# Mutating a minibinder against RbfA

The starting design is a 91-residue, three-helix minibinder against the 30S ribosome-binding factor RbfA of Candidatus Legionella polyplacis.

Target: MNSDFKRVDRIASVIQRELSILIYKVLDNPKLPKFISITFVKVSKDLSYTKVYFTVCDKNKDLAVEILNHSANYLRHKLSKLLSIYTVPKLCFIYDKNIEYSRRLLKLIENINIVDRTK

Starting design: SEMEKYERLKRELIRIAEEVIRMIKKMIERLDDSSEELKRKKDELMAELEELKKELFEFIMEIEEIERIENQIKLLQPILDLLKREDAEAQ

This is the structural model for those sequences.
């Protein structure tokens, strides 16, 4: 009996590494924000879909979500060729909010200190 | 088990987030409010904190993956350490 958990984790790890390379290697879109980082990949147990979490250094996160998801089938096709597997899960690119909350907390702290200094 | 690890890490993340929010609230409460302008600025910062608190805890409850919980802890812990250091110096 195959362990679906270990197979899913193995696929997720490969997707994370290969997508980081493929996005810049094969997407030639001048509107694509630079410095996209894949932070976490979750593959469903039935291998039907993949959540691909990413960050950008640019404030154009919504545009990145749009471009990456528009290109998802193309990227899926490239992955299938690299991985030599017949079934690559459907890709869904999601902006990783984890870092957003840290940024907002730090900005709030900065604003408090500015108010404290300018009184 | 994985469920036990998940629940332990989720509780730790919640604890860290609560402490971060508490310490920021303490910073805001210490602000000078001797004038109406200063009171208004203080109130605006408190409102921002309360909104951020609500959104942060909703996000924390939604995280399903152990690795993402761990990543959020790694992002918040340095902020908590900074806040603790600044609070100690303010004493």
């Amino acid at each position: 009996m195959n362990s679906d958990f270990k197979r899913v984790d193995r696929i997720a790890s490969v997707i994370q590494r290969e997508l980081s390379i493929l996005i810049y290697k094969v997407l030639d879109n001048p509107k694509l924000p630079k410095f996209i980082s894949i932070t976490f990949v979750k593959v469903s147990k039935d291998l039907s879909y993949t959540k691909v979490y990413f960050t950008v250094c640019d404030k154009n996160k919504d545009l990145a979500v749009e471009i990456l998801n528009h290109s998802a089938n193309y990227l899926r096709h490239k992955l299938s060729k690299l991985l030599s597997i017949y079934t690559v899960p459907k890709l869904c690119f999601i902006y990783d909010k984890n870092i957003e909350y840290s940024r907002r907390l730090l900005k709030l702290i900065e604003n408090i200190n500015i108010v404290d200094r300018t009184k | 088990s994985e469920m036990e690890k998940y629940e332990r890490l989720k509780r730790e993340l919640i604890r860290i987030a609560e402490e971060v929010i508490r310490m920021i609230k303490k910073m805001i409460e210490r602000l000078d409010d001797s004038s109406e302008e200063l009171k208004r600025k203080k109130d605006e910062l408190m409102a921002e904190l309360e909104e951020l608190k609500k959104e942060l805890f909703e996000f924390i409850m939604e995280i399903e993956e152990i690795e993402r919980i761990e990543n959020q802890i790694k992002l918040l812990q340095p902020i908590l350490d900074l806040l603790k250091r600044e609070d100690a110096e303010a004493q």

The binder's helices gather around the target's C-terminal helix, covering target Y101, L105, L108, I109 and I112 with mostly aliphatic side chains. Binder R68 reaches the neighbouring sheet at target F40 and Y53 and pairs with target D96. All structures and outcomes here come from computation, not from an assay. Mutations are always in the binder, and each variant is compared with the baseline, the best design so far.

1. L45M/F59E leaves predicted binding about the same. In helix 2, methionine adds target L108 and N111 to leucine's contacts with I112 and V115. Glutamate at 59 keeps target Y101 but loses the ring's packing against K97 and N98. A gain and a loss may cancel, or both may be minor.

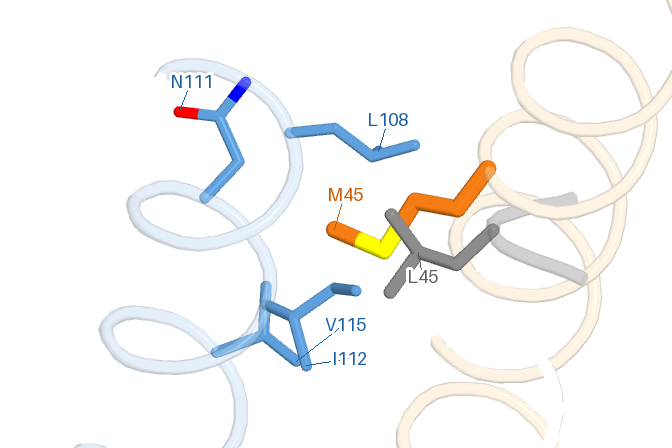
L45M beside target L108, N111, I112 and V115, with the old side chain gray, the new one orange and target residues blue. These views use one predicted model apiece and draw its polar contacts as dashes; the text goes by what most predictions agree on, which may be fewer bonds.

2. L45V/L52W makes no appreciable difference to predicted binding. Valine trades target V115 for L108. Tryptophan, midway along helix 2, still lies against target R104 and L105 but exchanges packing on Y101 for a hydrogen bond to its backbone. Both sites seem to accept a change in size.

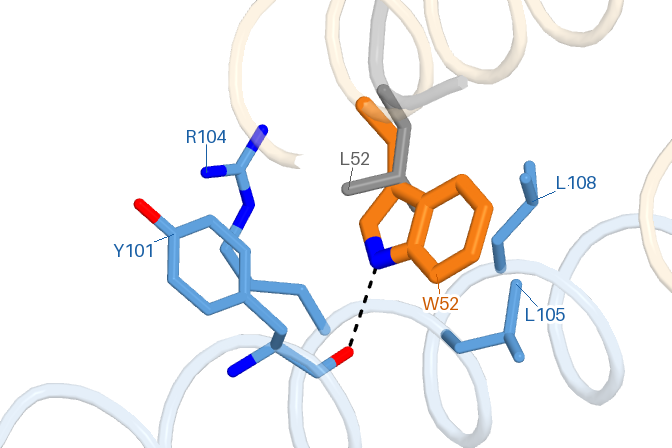
L52W with target Y101, R104, L105 and L108.

3. Q72F/E86Q is a better predicted binder. In helix 3, glutamine 72 rests on target N98, while phenylalanine also reaches Y101, plausibly burying more nonpolar surface. Position 86 loses its charge but still only grazes the target near N113. Neither mutation is tested alone, and both enter the baseline.

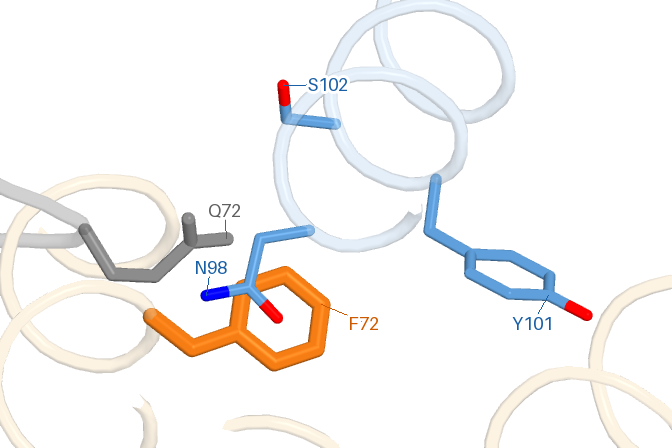
Q72F with target N98, Y101 and S102.

4. L31H/L56Y is predicted to impair binding. Histidine, in the loop after helix 1, keeps leucine's contacts with target I112, V115 and D116 and hydrogen-bonds to D116 and the I112 backbone. Tyrosine 56 adds target L105 to Y101, while binder E55 loses a backbone hydrogen bond to Y101. The added contacts do not explain the decline, though burying polar groups against a hydrophobic surface may be costly.

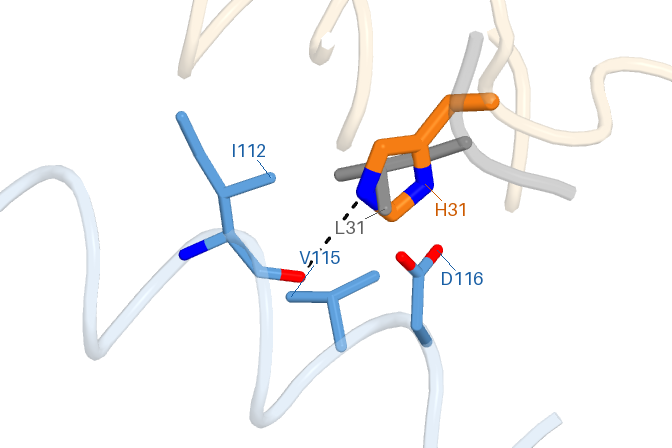
L31H with target I112, V115 and D116.

5. With L56G/R68Q, predicted binding holds steady. Glycine in helix 2 all but abandons target Y101. Glutamine, early in helix 3, loses the salt bridge to target D96 but keeps the packing on F40 and Y53 and the backbone hydrogen bond to N98. Neither the leucine nor the salt bridge appears essential.

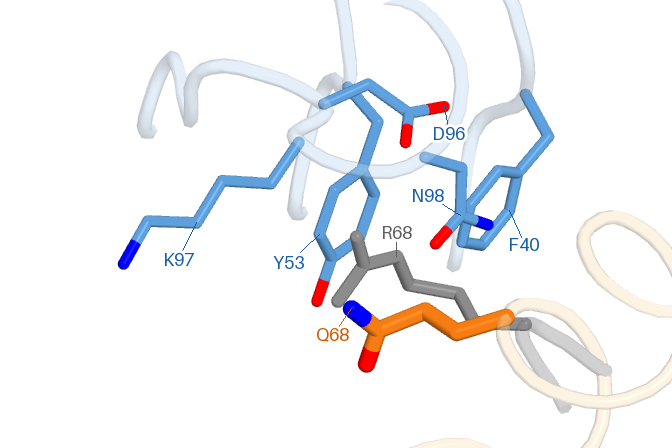
R68Q with target F40, Y53, D96, K97 and N98.

6. I24V/L56M is neither a better nor a poorer predicted binder. The smaller valine in helix 1 still meets target L108 and I109, and methionine replaces leucine against target Y101. These conservative hydrophobic exchanges preserve the local packing.

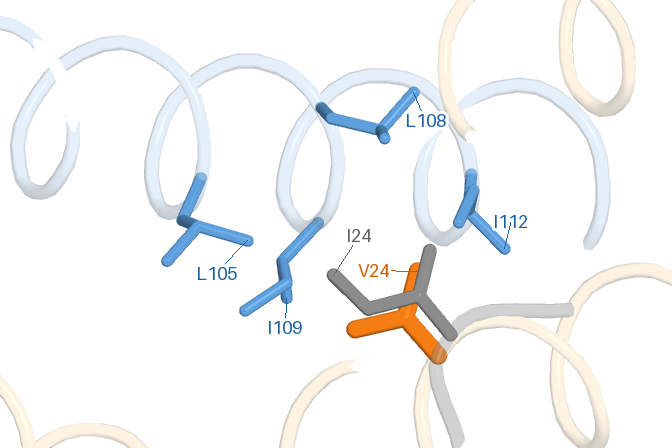
I24V with target L105, L108, I109 and I112.

7. M27T/E67V is about as likely to bind as the baseline, by the model. Threonine in helix 1 scarcely reaches target I112, which methionine covers. Valine in helix 3 stays on target F40 but cannot form glutamate's salt bridge with K42. Both lost interactions seem dispensable here.

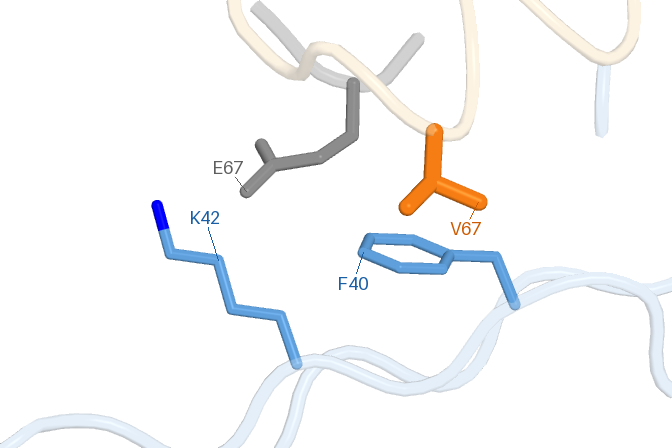
E67V with target F40 and K42.

8. R68F/L82F has little effect on predicted binding. Phenylalanine 68 lies against target Y53, D96 and N98 and keeps the backbone hydrogen bond, giving up F40 and the salt bridge. Position 82, late in helix 3, makes only glancing contact as either residue. An aromatic ring can apparently stand in for arginine at 68.

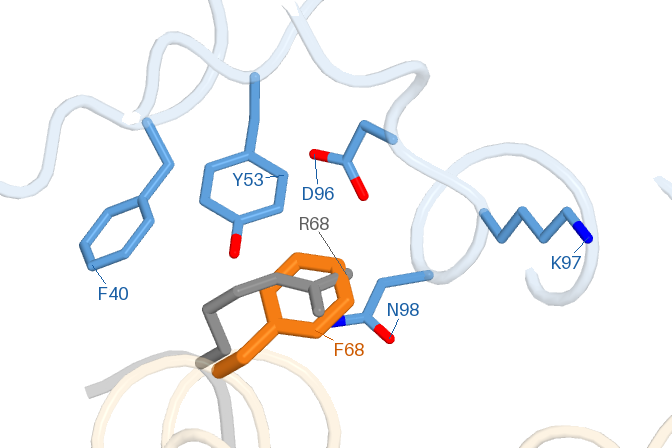
R68F with target F40, Y53, D96, K97 and N98.

9. E55A/F72E gives a poorer predicted binder. Alanine in helix 2 still touches target Y101 but loses the hydrogen bond there and the salt bridge to R104. Glutamate 72 replaces packing on target N98 and Y101 with a hydrogen bond to N98, and binder R68 loses its own backbone bond to that residue. Either the lost ion pair or the exchange of a ring for a charge could be responsible.

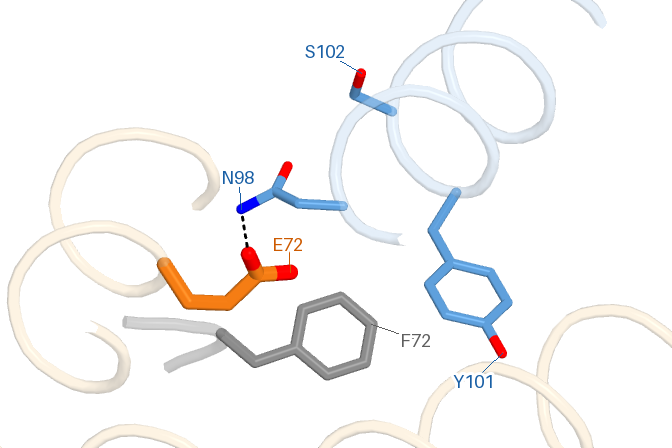
F72E with target N98, Y101 and S102.

10. I24L/F59H is predicted to improve binding. Leucine keeps target I109 and releases L108. Histidine retains ring contacts with target K97 and Y101 and hydrogen-bonds to N98, as binder N71 now does too. Better pairing of the N98 amide may explain the gain, which comes even though binder F72 leaves Y101. The credit cannot be divided, and both mutations are carried forward.

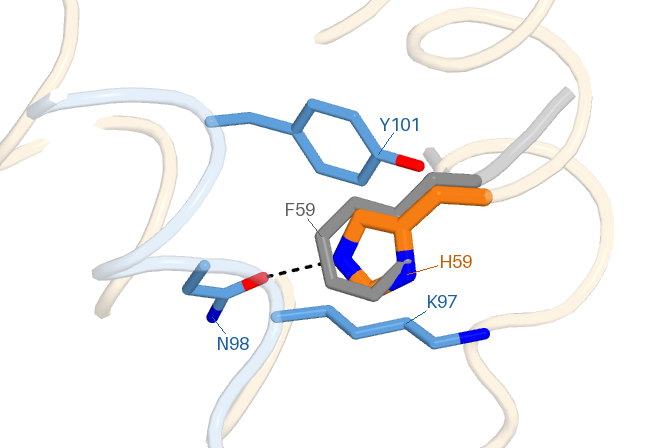
F59H with target K97, N98 and Y101.

11. Predicted binding barely moves with M27L/L45I. Leucine 27 only brushes target I112, and binder L31 also loses contact with it. Isoleucine 45 preserves the packing on target I112 and V115, so this patch seems to tolerate some loosening.

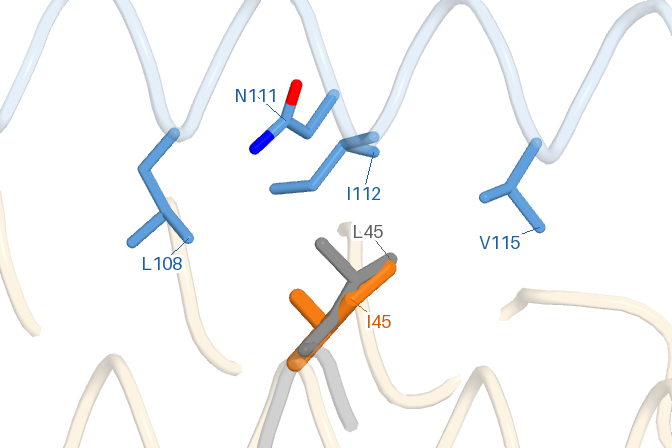
L45I with target L108, N111, I112 and V115.

12. F72H/L82E matches the baseline as a predicted binder. Histidine keeps a ring against target N98 and adds a hydrogen bond, with no evident benefit. Glutamate 82 gives up the contact leucine now makes with target I109, suggesting that this contact contributes little.

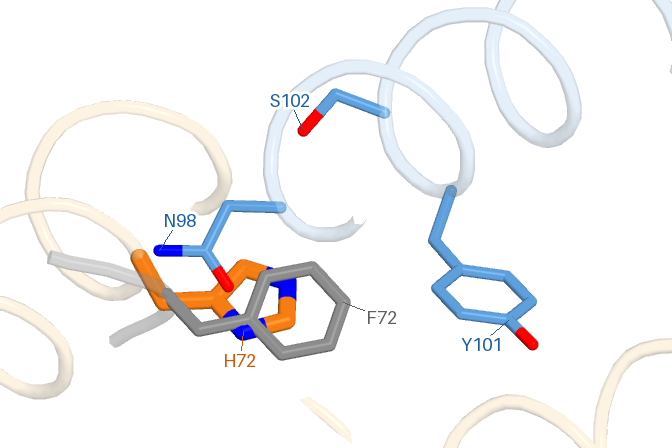
F72H with target N98, Y101 and S102.

13. L45Y/R68K neither improves nor impairs predicted binding. Tyrosine extends to target L108 and N111 and hydrogen-bonds to the N111 backbone, while binder E48 leaves L108. Lysine preserves arginine's salt bridge to target D96 and its packing on F40 and Y53. Again, a wider footprint at 45 comes with no net gain.

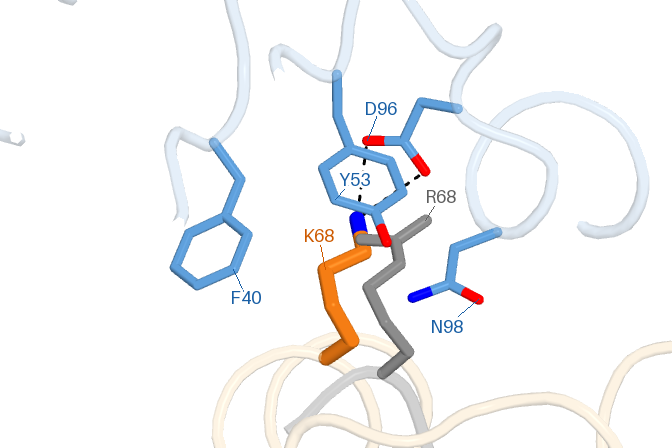
R68K with target F40, Y53, D96 and N98.

14. L38R/E67D is more likely to bind, by the model. Leucine 38, in helix 2, has no lasting target contact, whereas arginine reaches the target's tail, lying along K119 and hydrogen-bonding to the T118 backbone. The shorter aspartate keeps target F40 and the K42 salt bridge and now also packs against K42, while binder N71 gains F40. Either end of the interface could supply the improvement, and both mutations join the baseline.

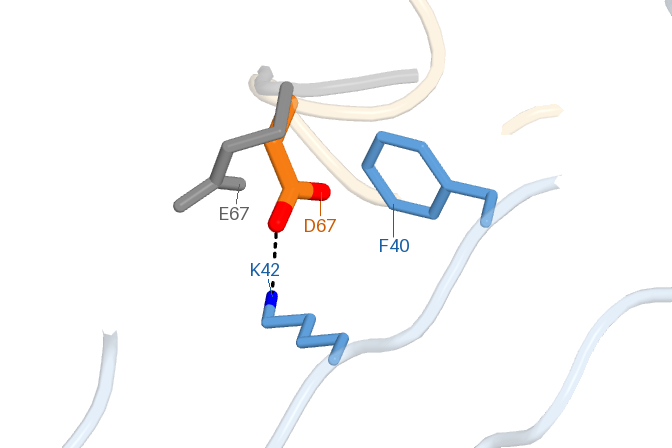
E67D with target F40 and K42.

15. R38N/L45M leaves predicted binding essentially unchanged. Asparagine loses the contacts with target T118 and K119, while methionine adds target N111 to I112 and V115. Unless methionine compensates, the tail contacts matter little, which hints that D67 contributes to the preceding gain.

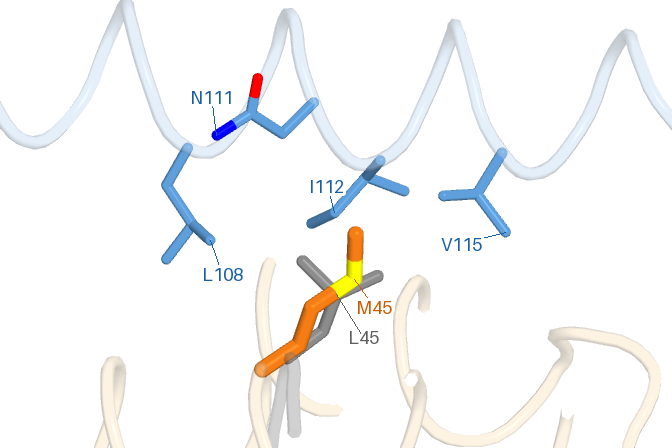
L45M with target L108, N111, I112 and V115.

16. L31M/R68L is a far poorer predicted binder. Methionine keeps target I112 and V115 but loses D116. Leucine 68 keeps target F40, Y53 and the backbone bond to N98, losing the N98 packing and the D96 salt bridge. Variants with glutamine or phenylalanine lack that bridge without penalty, so its loss alone is an unlikely cause. Leucine may fit this partly polar site badly, or position 31 may be sensitive to shape; the contacts do not explain so large a drop.

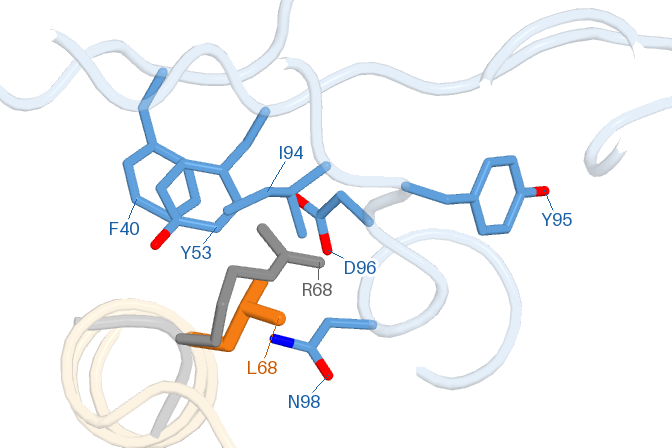
R68L with target F40, Y53, I94, Y95, D96 and N98, the old binder overlaid on the new pose.

The best design is variant 14, carrying I24L/L38R/F59H/E67D/Q72F/E86Q. It is a far better predicted binder than the starting design, and its interface is modelled with confidence.

Final design: SEMEKYERLKRELIRIAEEVIRMLKKMIERLDDSSEERKRKKDELMAELEELKKELFEHIMEIEEIDRIENFIKLLQPILDLLKRQDAEAQ

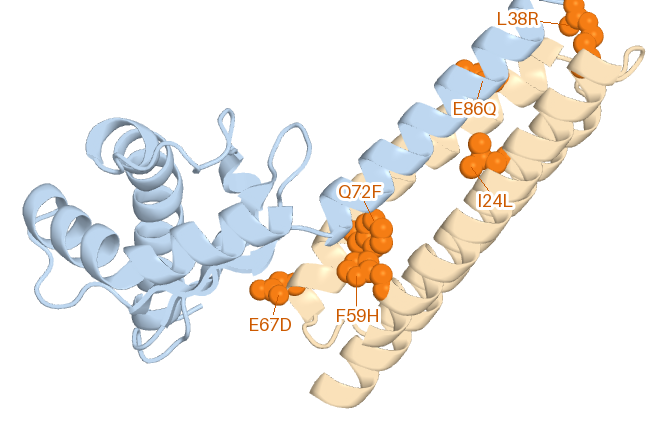
The whole final complex, with the target pale blue, the binder pale orange and side chains that differ from the start as orange spheres.

The predictions favor a hydrophobic cradle for the target's C-terminal helix. Binder V20, L24, I28, L31, L45, L49, L52 and I79 cover the stripe from target L105 to V115, though 20, 28, 49 and 79 are never varied. Position 45 accepts hydrophobic side chains of many sizes, and 27, 56 and 82 appear forgiving.

Around target N98 and Y101, the predictions favor rings and neutral hydrogen-bonding groups: histidine at binder 59, asparagine at 71, and phenylalanine or histidine at 72. Toward the target's sheet, they favor aspartate at binder 67 beside target K42, and accept arginine, lysine, glutamine or phenylalanine at 68.

Because mutations come in pairs, the cautions are provisional. Keep binder L31, since both variants replacing it are poorer predicted binders, and keep E55 opposite target R104. Avoid glutamate at binder 72 and leucine at 68, and do not assume that extra contacts alone improve predicted binding.